# Substitutions in a minibinder against a Paraburkholderia response regulator

The target is a response regulator from Paraburkholderia.

Target sequence: MREKSVRTKTVCVIDDELAIRQSTMAMARSLGYHAYAFACAEDFLTSGVPERIDCLVCDIQMSGMSGTALLSHMRTLGEVVPFIFVSGHVTAHDHLVISRYDAPLLEKPIEPDELAALLVTILGTP

Starting binder sequence: MMELPERIAEELKRLGYKVTVWRFGNPPTGDTIYIIFAEKDGDATFLYFLFDEDGRLKRIVVE

Backbone model:
């Protein structure tokens, strides 16, 4: 028997900075994943994609629903999708929430090799 | 000596663009990828460079 056809994993990016959204999406696609991007958590939640993603790369500090609020919300719904948080300013409160959910955190400006390595670790190589 | 994508990014900065440059490896293939995102006054440009494990430029995409 040969293993075959691991389905293509999907990365979703949520960040209000256009450069981060576009660069992260392009990185994910270059590594062989499918990718979607949204400017805010609310657009993601109404998009119809939440049930089909394998990793979220998510800004903590967003207007409206924060990244940590989104994580808490999704866990309450039973979604176990891994998060990678990104932030330009990480508060002590942010560390407490992230520690509770055991999610990696990257401070902006993002080190591209570090993010790429996390994606590969979480999703596997395509 | 700067690589071609880095030289292009520096020229875009000199022309007044806000430039983001990402450089990362793809371990399964040994490729090195550069992503350049540049924006100025509502215009945005995306450049993608793929170098193989021998350092040869294999692909350029400009959007």
């Amino acid at each position: 028997m040969r293993e075959k056809s691991v389905r293509t994993k999907t990365v979703c990016v949520i960040d209000d900075e256009l450069a981060i959204r576009q660069s992260t999406m392009a990185m994910a696609r270059s590594l062989g994943y499918h990718a979607y991007a949204f400017a805010c958590a609310e657009d993601f939640l109404t998009s119809g994609v939440p049930e089909r993603i394998d990793c979220l790369v998510c800004d903590i500090q967003m207007s409206g629903m924060s990244g940590t609020a989104l994580l808490s919300h999704m866990r309450t719904l039973g979604e176990v999708v891994p998060f990678i948080f990104v932030s330009g300013h990480v508060t002590a409160h942010d560390h407490l929430v992230i520690s509770r959910y055991d999610a990696p955190l990257l401070e902006k400006p993002i080190e591209p090799d570090e993010l790429a390595a996390l994606l590969v670790t979480i999703l596997g190589t395509p | 000596m700067m690589e071609l994508p880095e030289r292009i990014a520096e020229e875009l900065k000199r022309l007044g663009y806000k430039v983001t440059v990402w450089r990362f490896g793809n371990p399964p293939t040994g490729d090195t990828i550069y992503i350049i995102f540049a924006e100025k006054d509502g215009d945005a440009t995306f450049l993608y460079f793929l170098f193989d494990e021998d350092g040869r430029l294999k692909r350029i995409v400009v959007e």

Every structure and binding outcome here comes from prediction, not from measurement.

## Design 1: Phe24→Leu and Phe37→Asn

With Phe24→Leu and Phe37→Asn, computed binding goes down sharply from the starting binder, our initial reference. Phe24, on the binder's first strand, lies against target Met27, Ser30, Leu31, Pro112, Asp113 and Ala116. Phe37, on its second strand, covers target Leu18, Ala19 and Gln22. The variant cannot be placed reliably on the target. Losing aromatic packing is a likely cause, though the two substitutions cannot be separated here.

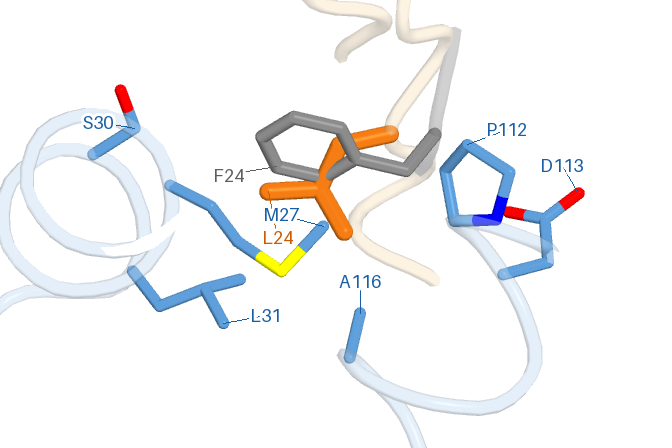
Phe24→Leu overlaid on the reference pose, with the old side chain gray, the new one orange, and target Met27, Leu31, Pro112 and neighbors blue. Only one of the repeated predictions is pictured each time, with dashes for its possible hydrogen bonds; the text counts only contacts that most of the models share.

## Design 2: Phe24→His and Glu39→Met

Phe24→His with Glu39→Met is predicted to diminish binding greatly, and no dependable bound arrangement emerges. Glu39, on the binder's second strand, has no consistent target contact, so suspicion falls on position 24. Histidine keeps a ring but brings polar nitrogens to a largely nonpolar patch.

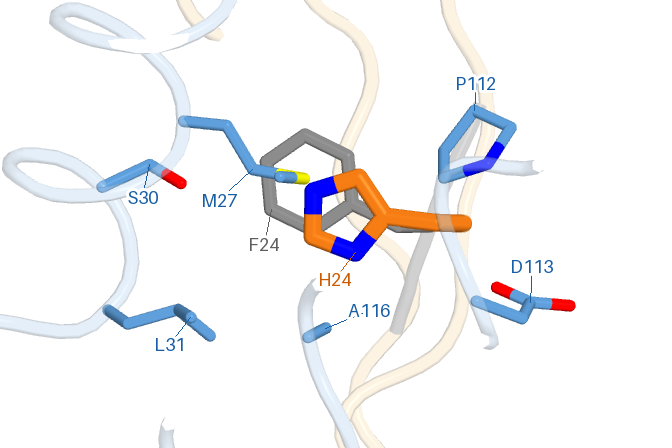
Phe24→His among target residues including Met27, Pro112 and Asp113.

## Design 3: Leu50→Tyr

Predicted affinity decreases with Leu50→Tyr alone. This third-strand leucine makes no lasting contact with the target, and the variant's placement is uncertain, so the contacts do not explain the loss.

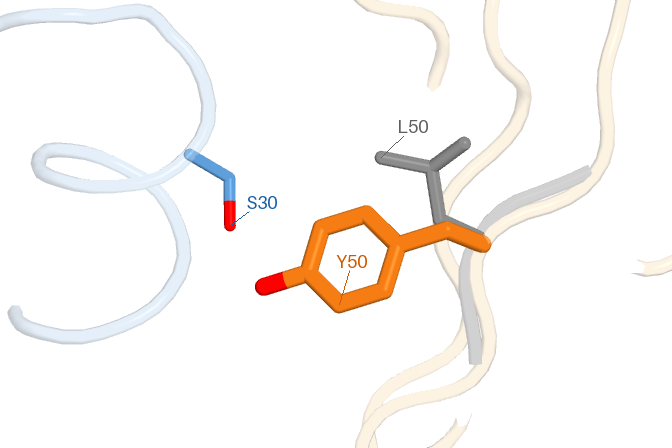
Leu50→Tyr superimposed on the reference pose, with target Ser30.

## Design 4: Lys18→Glu and Tyr48→Phe

Combining Lys18→Glu and Tyr48→Phe sends computed binding far down. Tyr48, on the binder's third strand, hydrogen-bonds to target Ser30, and phenylalanine lacks the hydroxyl to do so. Binder Lys18, on the first strand, has no regular target partner, but reversing its charge could also matter. With no reliable complex to inspect, the missing hydroxyl is only a suspect.

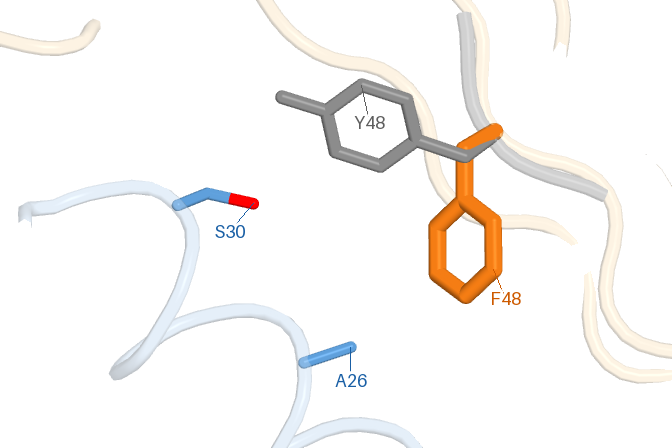
Tyr48→Phe laid onto the reference pose beside target Ala26 and Ser30.

## Design 5: Trp22→Val and Asn26→Leu

Predicted affinity decreases steeply with Trp22→Val and Asn26→Leu, both on the first strand. Binder Trp22 spans target Ser23, Thr24, Met27, Ile110, Pro112 and Leu115, while binder Asn26 touches target Leu31. Valine is probably too small to replace the broad indole ring, which may be why the variant finds no convincing fit.

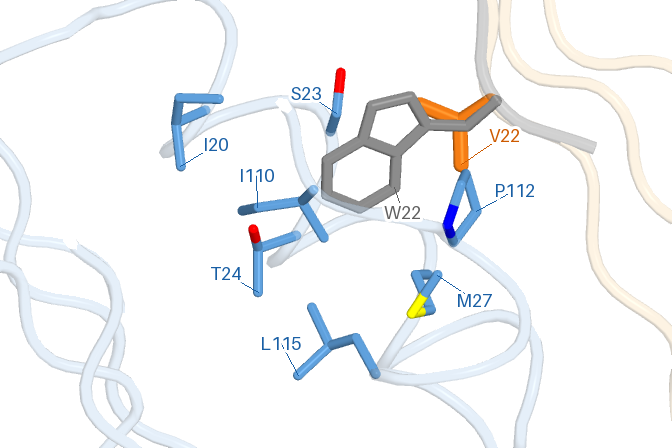
Trp22→Val overlaid on the reference pose near target Ser23, Met27, Ile110 and Leu115.

## Design 6: Phe24→Leu and Tyr48→Phe

Together, Phe24→Leu and Tyr48→Phe are predicted to diminish binding severely. The binder gives up both the ring lying against target Met27 and Pro112 and the hydroxyl that bonds to target Ser30. Its position on the target becomes unclear, and either loss could be responsible.

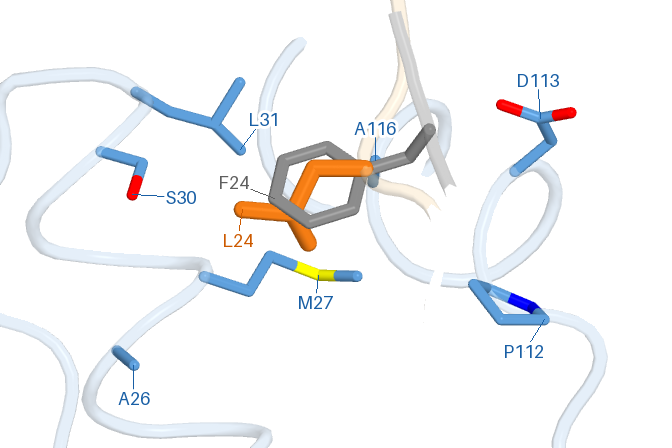
Phe24→Leu set on the reference pose, with target Met27, Ser30 and Pro112.

## Design 7: Pro28→Leu

With Pro28→Leu, computed binding goes up sharply. Pro28, in the loop after the binder's first strand, touches target Thr125. Leucine instead meets target Val120 and Pro126, and binder Pro27 also gains contact with Val120, although binder Phe24 loses target Ser30. A longer nonpolar side chain, or a backbone freed from proline's ring, probably seats the loop better on this hydrophobic patch. This design becomes the reference.

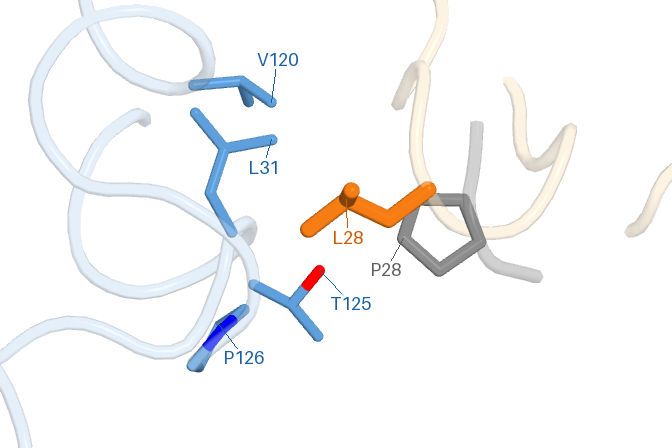
Pro28→Leu with target Leu31, Val120, Thr125 and Pro126.

## Design 8: Pro27→Ile and Ile35→Ala

Adding Pro27→Ile and Ile35→Ala brings a large decrease in predicted affinity. Binder Pro27 rests on target Val120, and Ile35, on the binder's second strand, sits against Ser23, Ala26 and Met27 of a target helix. Alanine may leave a gap there, and replacing proline may reshape the loop. The modelled complex is too uncertain to tell.

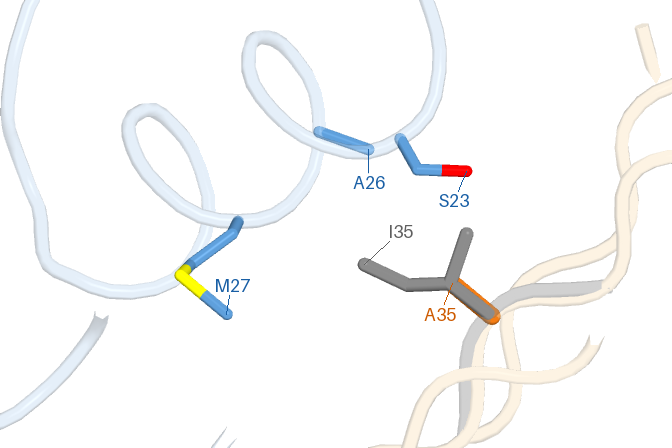
Ile35→Ala overlaid on the reference pose, facing target Ser23, Ala26 and Met27.

## Design 9: Phe24→His

On its own, Phe24→His is predicted to diminish binding greatly. The reference phenylalanine contacts target Met27, Pro112, Asp113 and Ala116, whereas the histidine variant has no well-defined placement. A smaller, more polar ring seems a poor match for this surface, which could also account for design 2.

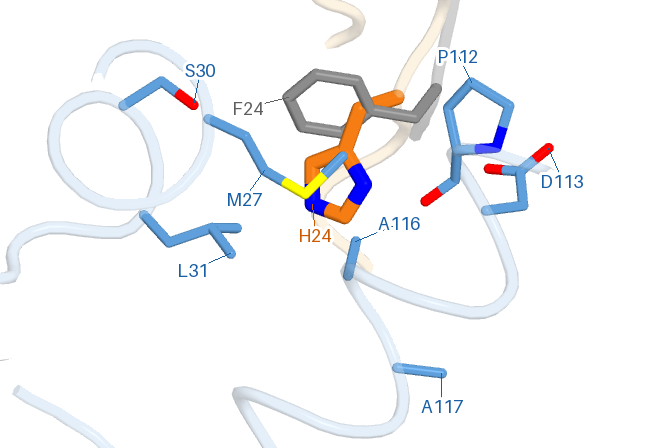
Phe24→His superimposed on the reference pose near target Met27, Pro112, Asp113 and Ala116.

## Design 10: Leu28→Lys and Tyr48→Phe

Computed binding goes down heavily with Leu28→Lys and Tyr48→Phe, and no trustworthy complex results. Lysine puts a charge where leucine meets the nonpolar target residues Val120 and Pro126. Binder Tyr48, which in this reference simply rests against target Ser30, loses its hydroxyl. Both changes may contribute.

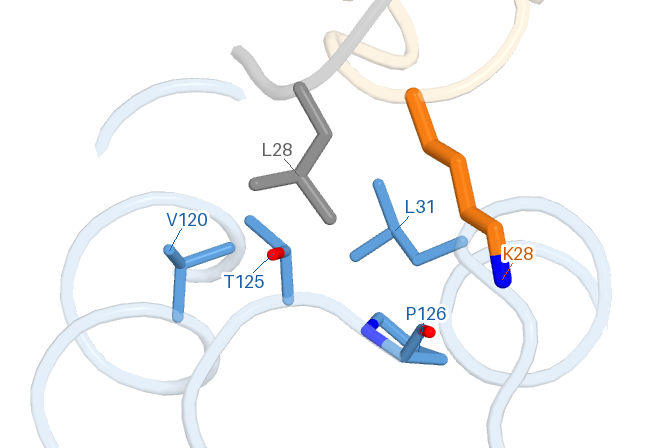
Leu28→Lys with target Leu31, Val120, Thr125 and Pro126.

## Design 11: Trp22→Leu and Arg59→Lys

Trp22→Leu with Arg59→Lys greatly decreases predicted affinity, leaving the binding geometry unresolved. The fourth-strand change at position 59 keeps the charge and removes no stable target contact. The tryptophan is the likelier loss: leucine is hydrophobic too, but probably cannot bridge from target Ser23 and Thr24 to Ile110 and Leu115.

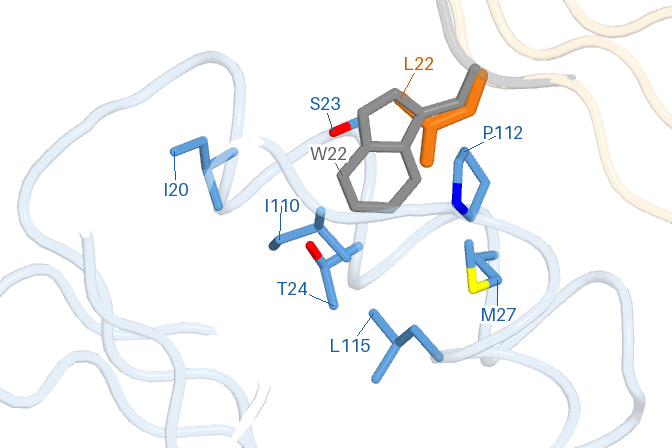
Trp22→Leu amid target Ser23, Thr24, Met27, Ile110 and Leu115.

## Design 12: Trp22→Gln and Phe24→Arg

The pair Trp22→Gln and Phe24→Arg is predicted to diminish binding drastically. In the reference, both rings press on target Met27 and Pro112. A polar amide and a charged guanidinium would be costly to bury there, consistent with the lack of a credible docked structure.

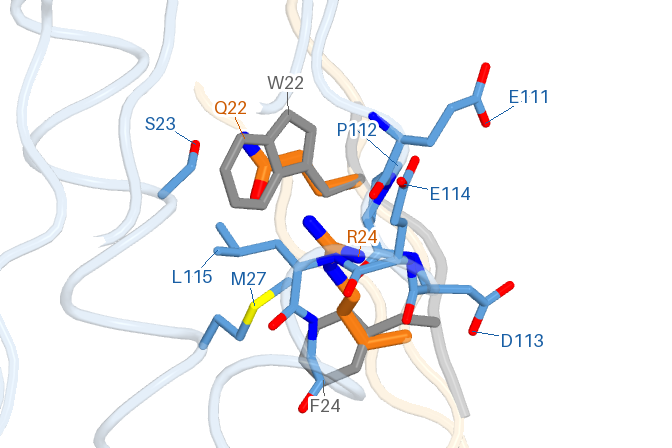
Trp22→Gln and Phe24→Arg laid onto the reference pose near target Met27, Pro112 and Asp113.

## Design 13: Glu39→Ile and Tyr48→His

After Glu39→Ile and Tyr48→His, computed binding goes down. Binder position 39 only grazes target Leu18 with either side chain. His48 just brushes target Ser30, where tyrosine made fuller contact, and binder Ile33 now touches that serine. Histidine's shorter reach is a plausible cause, though it is not tested alone.

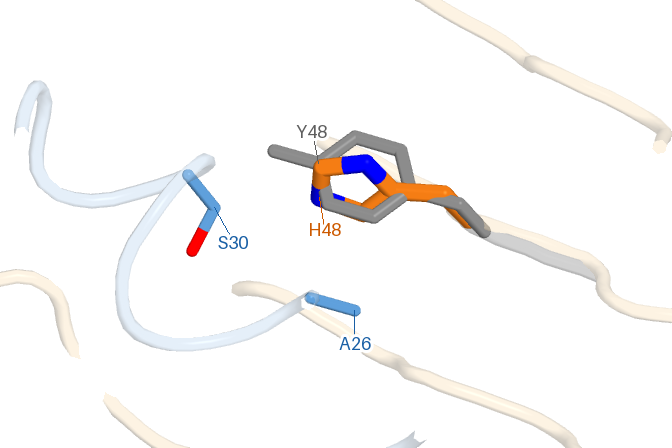
Tyr48→His beside target Ala26 and Ser30.

## Design 14: Ile35→Tyr

Predicted affinity decreases sharply with Ile35→Tyr. The tyrosine keeps contact with target Ala26 and Met27 and adds hydrogen bonds to the target's Ala26 backbone and Ser30. However, it loses target Ser23, and binder Tyr48 loses Ser30. The bulky ring may disturb the surrounding fit. New hydrogen bonds need not bring a gain, since they largely replace bonds to water.

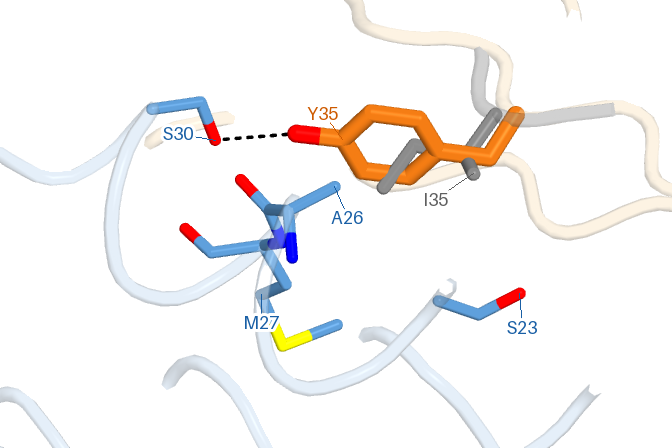
Ile35→Tyr with target Ser23, Ala26, Met27 and Ser30.

## Design 15: Phe37→Leu and Glu39→Phe

Phe37→Leu and Glu39→Phe drive computed binding far down. The binder loses the ring covering target Leu18, Ala19 and Gln22, and gains one at a position that only skims Leu18. Without a reliable structure for the variant, the contacts cannot show which change matters.

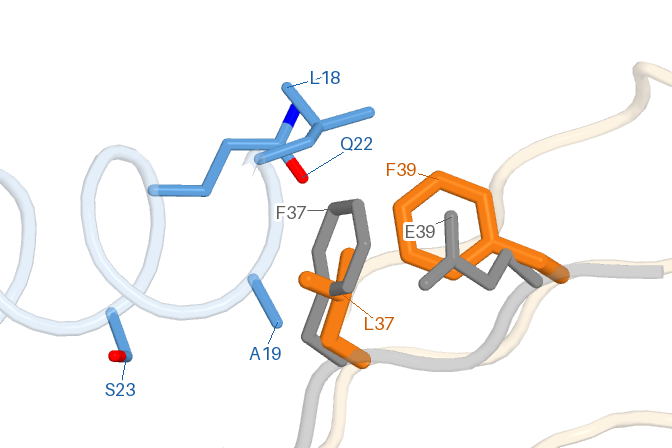
Phe37→Leu and Glu39→Phe with target Leu18, Ala19, Gln22 and Ser23.

## Design 16: Phe24→Leu

By itself, Phe24→Leu causes a large decrease in predicted affinity, and the binder no longer docks convincingly. This isolates a substitution from designs 1 and 6. Since leucine and histidine both fare badly, the surface around target Met27, Pro112 and Ala116 appears to need a side chain that is both flat and nonpolar.

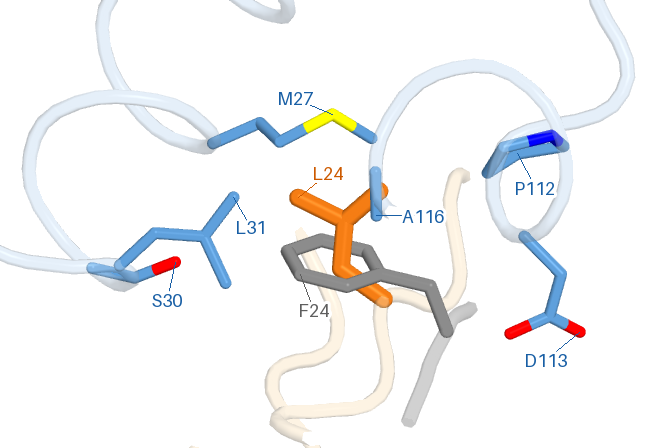
Phe24→Leu overlaid on the reference pose near target Met27, Pro112, Asp113 and Ala116.

## Design 17: Asn26→Val and Phe37→Ile

Asn26→Val with Phe37→Ile is predicted to boost binding. Binder Val26 keeps contact with target Leu31 but lacks asparagine's hydrogen bond to the target Ser30 backbone. Binder Ile37 retains target Ala19 and Gln22 while releasing Leu18.

Elsewhere, binder Thr20 gains target Ala19, binder Phe24 trades target Ala116 for Ser30, and binder Pro27 and Leu28 leave target Val120. These mixed changes do not readily explain the gain. Both new residues are β-branched and may favor the strand conformation, but neither is tested alone. Both carry forward in the new reference.

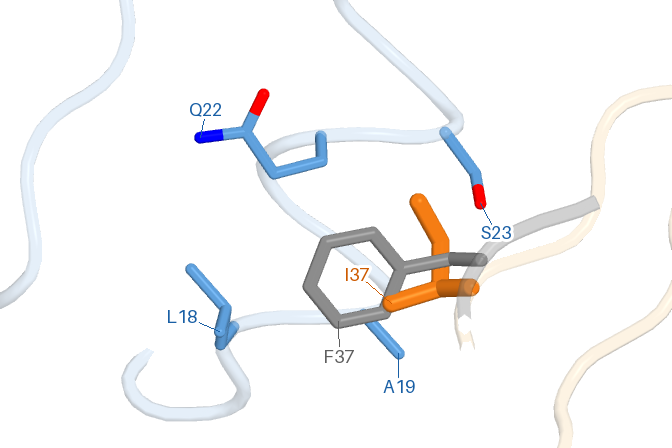
Phe37→Ile with target Leu18, Ala19, Gln22 and Ser23.

## Design 18: Ile37→Phe and Leu50→Tyr

With Ile37→Phe and Leu50→Tyr, computed binding goes down steeply, and the bound arrangement is uncertain. In the reference, binder Ile37 meets target Ala19 and Gln22, while binder Leu50 has no persistent contact. Phe37 is tolerated in earlier references and Leu50→Tyr is unfavorable alone, so the reversion cannot simply take the blame.

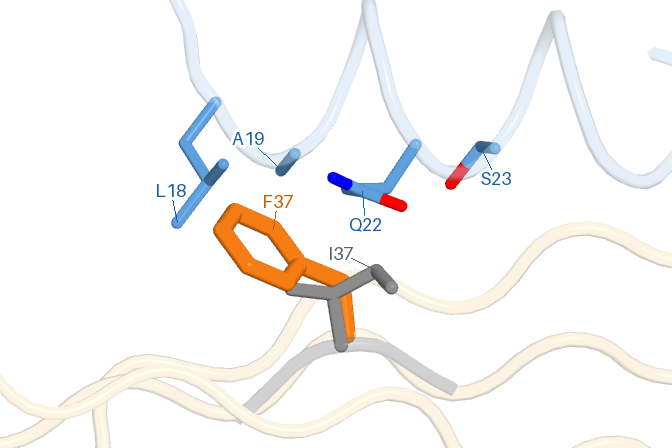
Ile37→Phe set on the reference pose beside target Leu18, Ala19 and Gln22.

## Design 19: Gly25→Arg and Val26→Asn

Predicted affinity increases with the first-strand substitutions Gly25→Arg and Val26→Asn. Binder Arg25 keeps glycine's backbone hydrogen bond to target Asp113, and binder Asn26 again bonds to the target Ser30 backbone while touching Leu31. Binder Pro27 and Leu28 regain target Val120, binder Phe24 returns from target Ser30 to Ala116, and binder Tyr48 loses a hydrogen bond to Ser30.

Arginine may stiffen the strand or complement the nearby negative charge, although no salt bridge appears. The restored asparagine could equally explain the gain. This design becomes the reference.

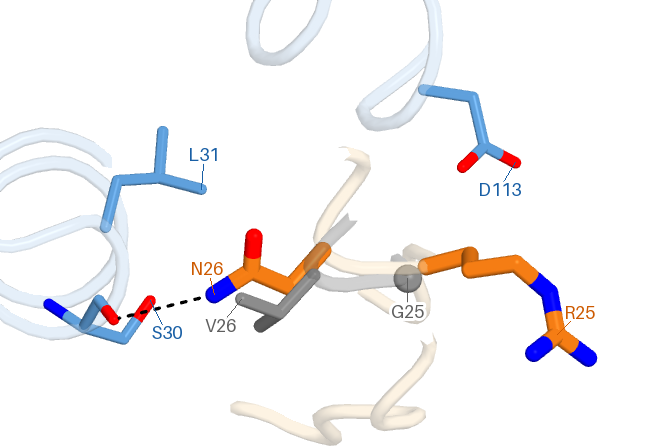
Gly25→Arg and Val26→Asn with target Ser30, Leu31 and Asp113.

## The best design overall

Design 19 ranks highest, with a confidently modelled interface and predicted affinity far above the starting binder's. It carries Gly25→Arg, Pro28→Leu and Phe37→Ile.

Final sequence: MMELPERIAEELKRLGYKVTVWRFRNPLTGDTIYIIIAEKDGDATFLYFLFDEDGRLKRIVVE

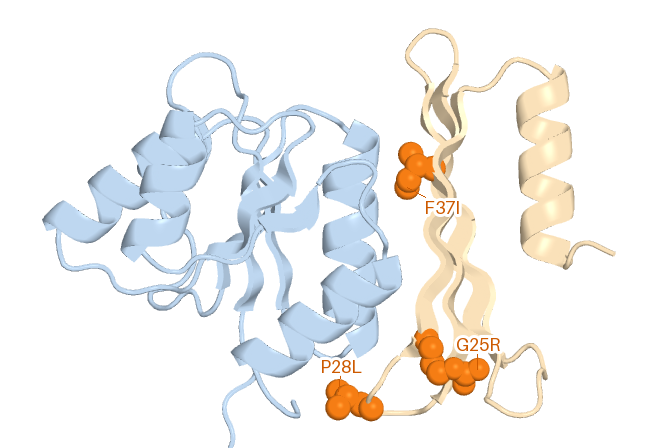
The whole final complex, with the target pale blue, the binder pale orange, and side chains that differ from the start as orange spheres.

## What this target wants from a binder

The predictions favor large aromatic side chains at binder positions 22 and 24, where tryptophan and phenylalanine share target Met27 and Pro112. The evidence is firmest for Phe24, since Trp22 is only replaced alongside other substitutions. In the binder's loop, they favor a nonpolar Leu28 against target Val120 and Pro126, the one gain traceable to a single substitution.

On the binder's second strand, the preferred design sets isoleucines at 35 and 37 along the target's helical surface from Ala19 to Met27, flanked by binder Thr20, Glu39 and Phe46. Polar contacts join the binder backbone at 25 to target Asp113, and binder Asn26 to the target Ser30 backbone, though valine at 26 is also compatible with a gain. Binder Tyr48 is worth keeping against target Ser30: every design replacing it fares worse, albeit always with a second change.

The predictions argue against smaller or polar side chains at binder positions 22 and 24, and against tyrosine at 35 or 50. Less directly, they also disfavor alanine at 35 and lysine at 28. Overall, they favor closely fitted nonpolar packing, and hydrogen bonds that leave that packing intact.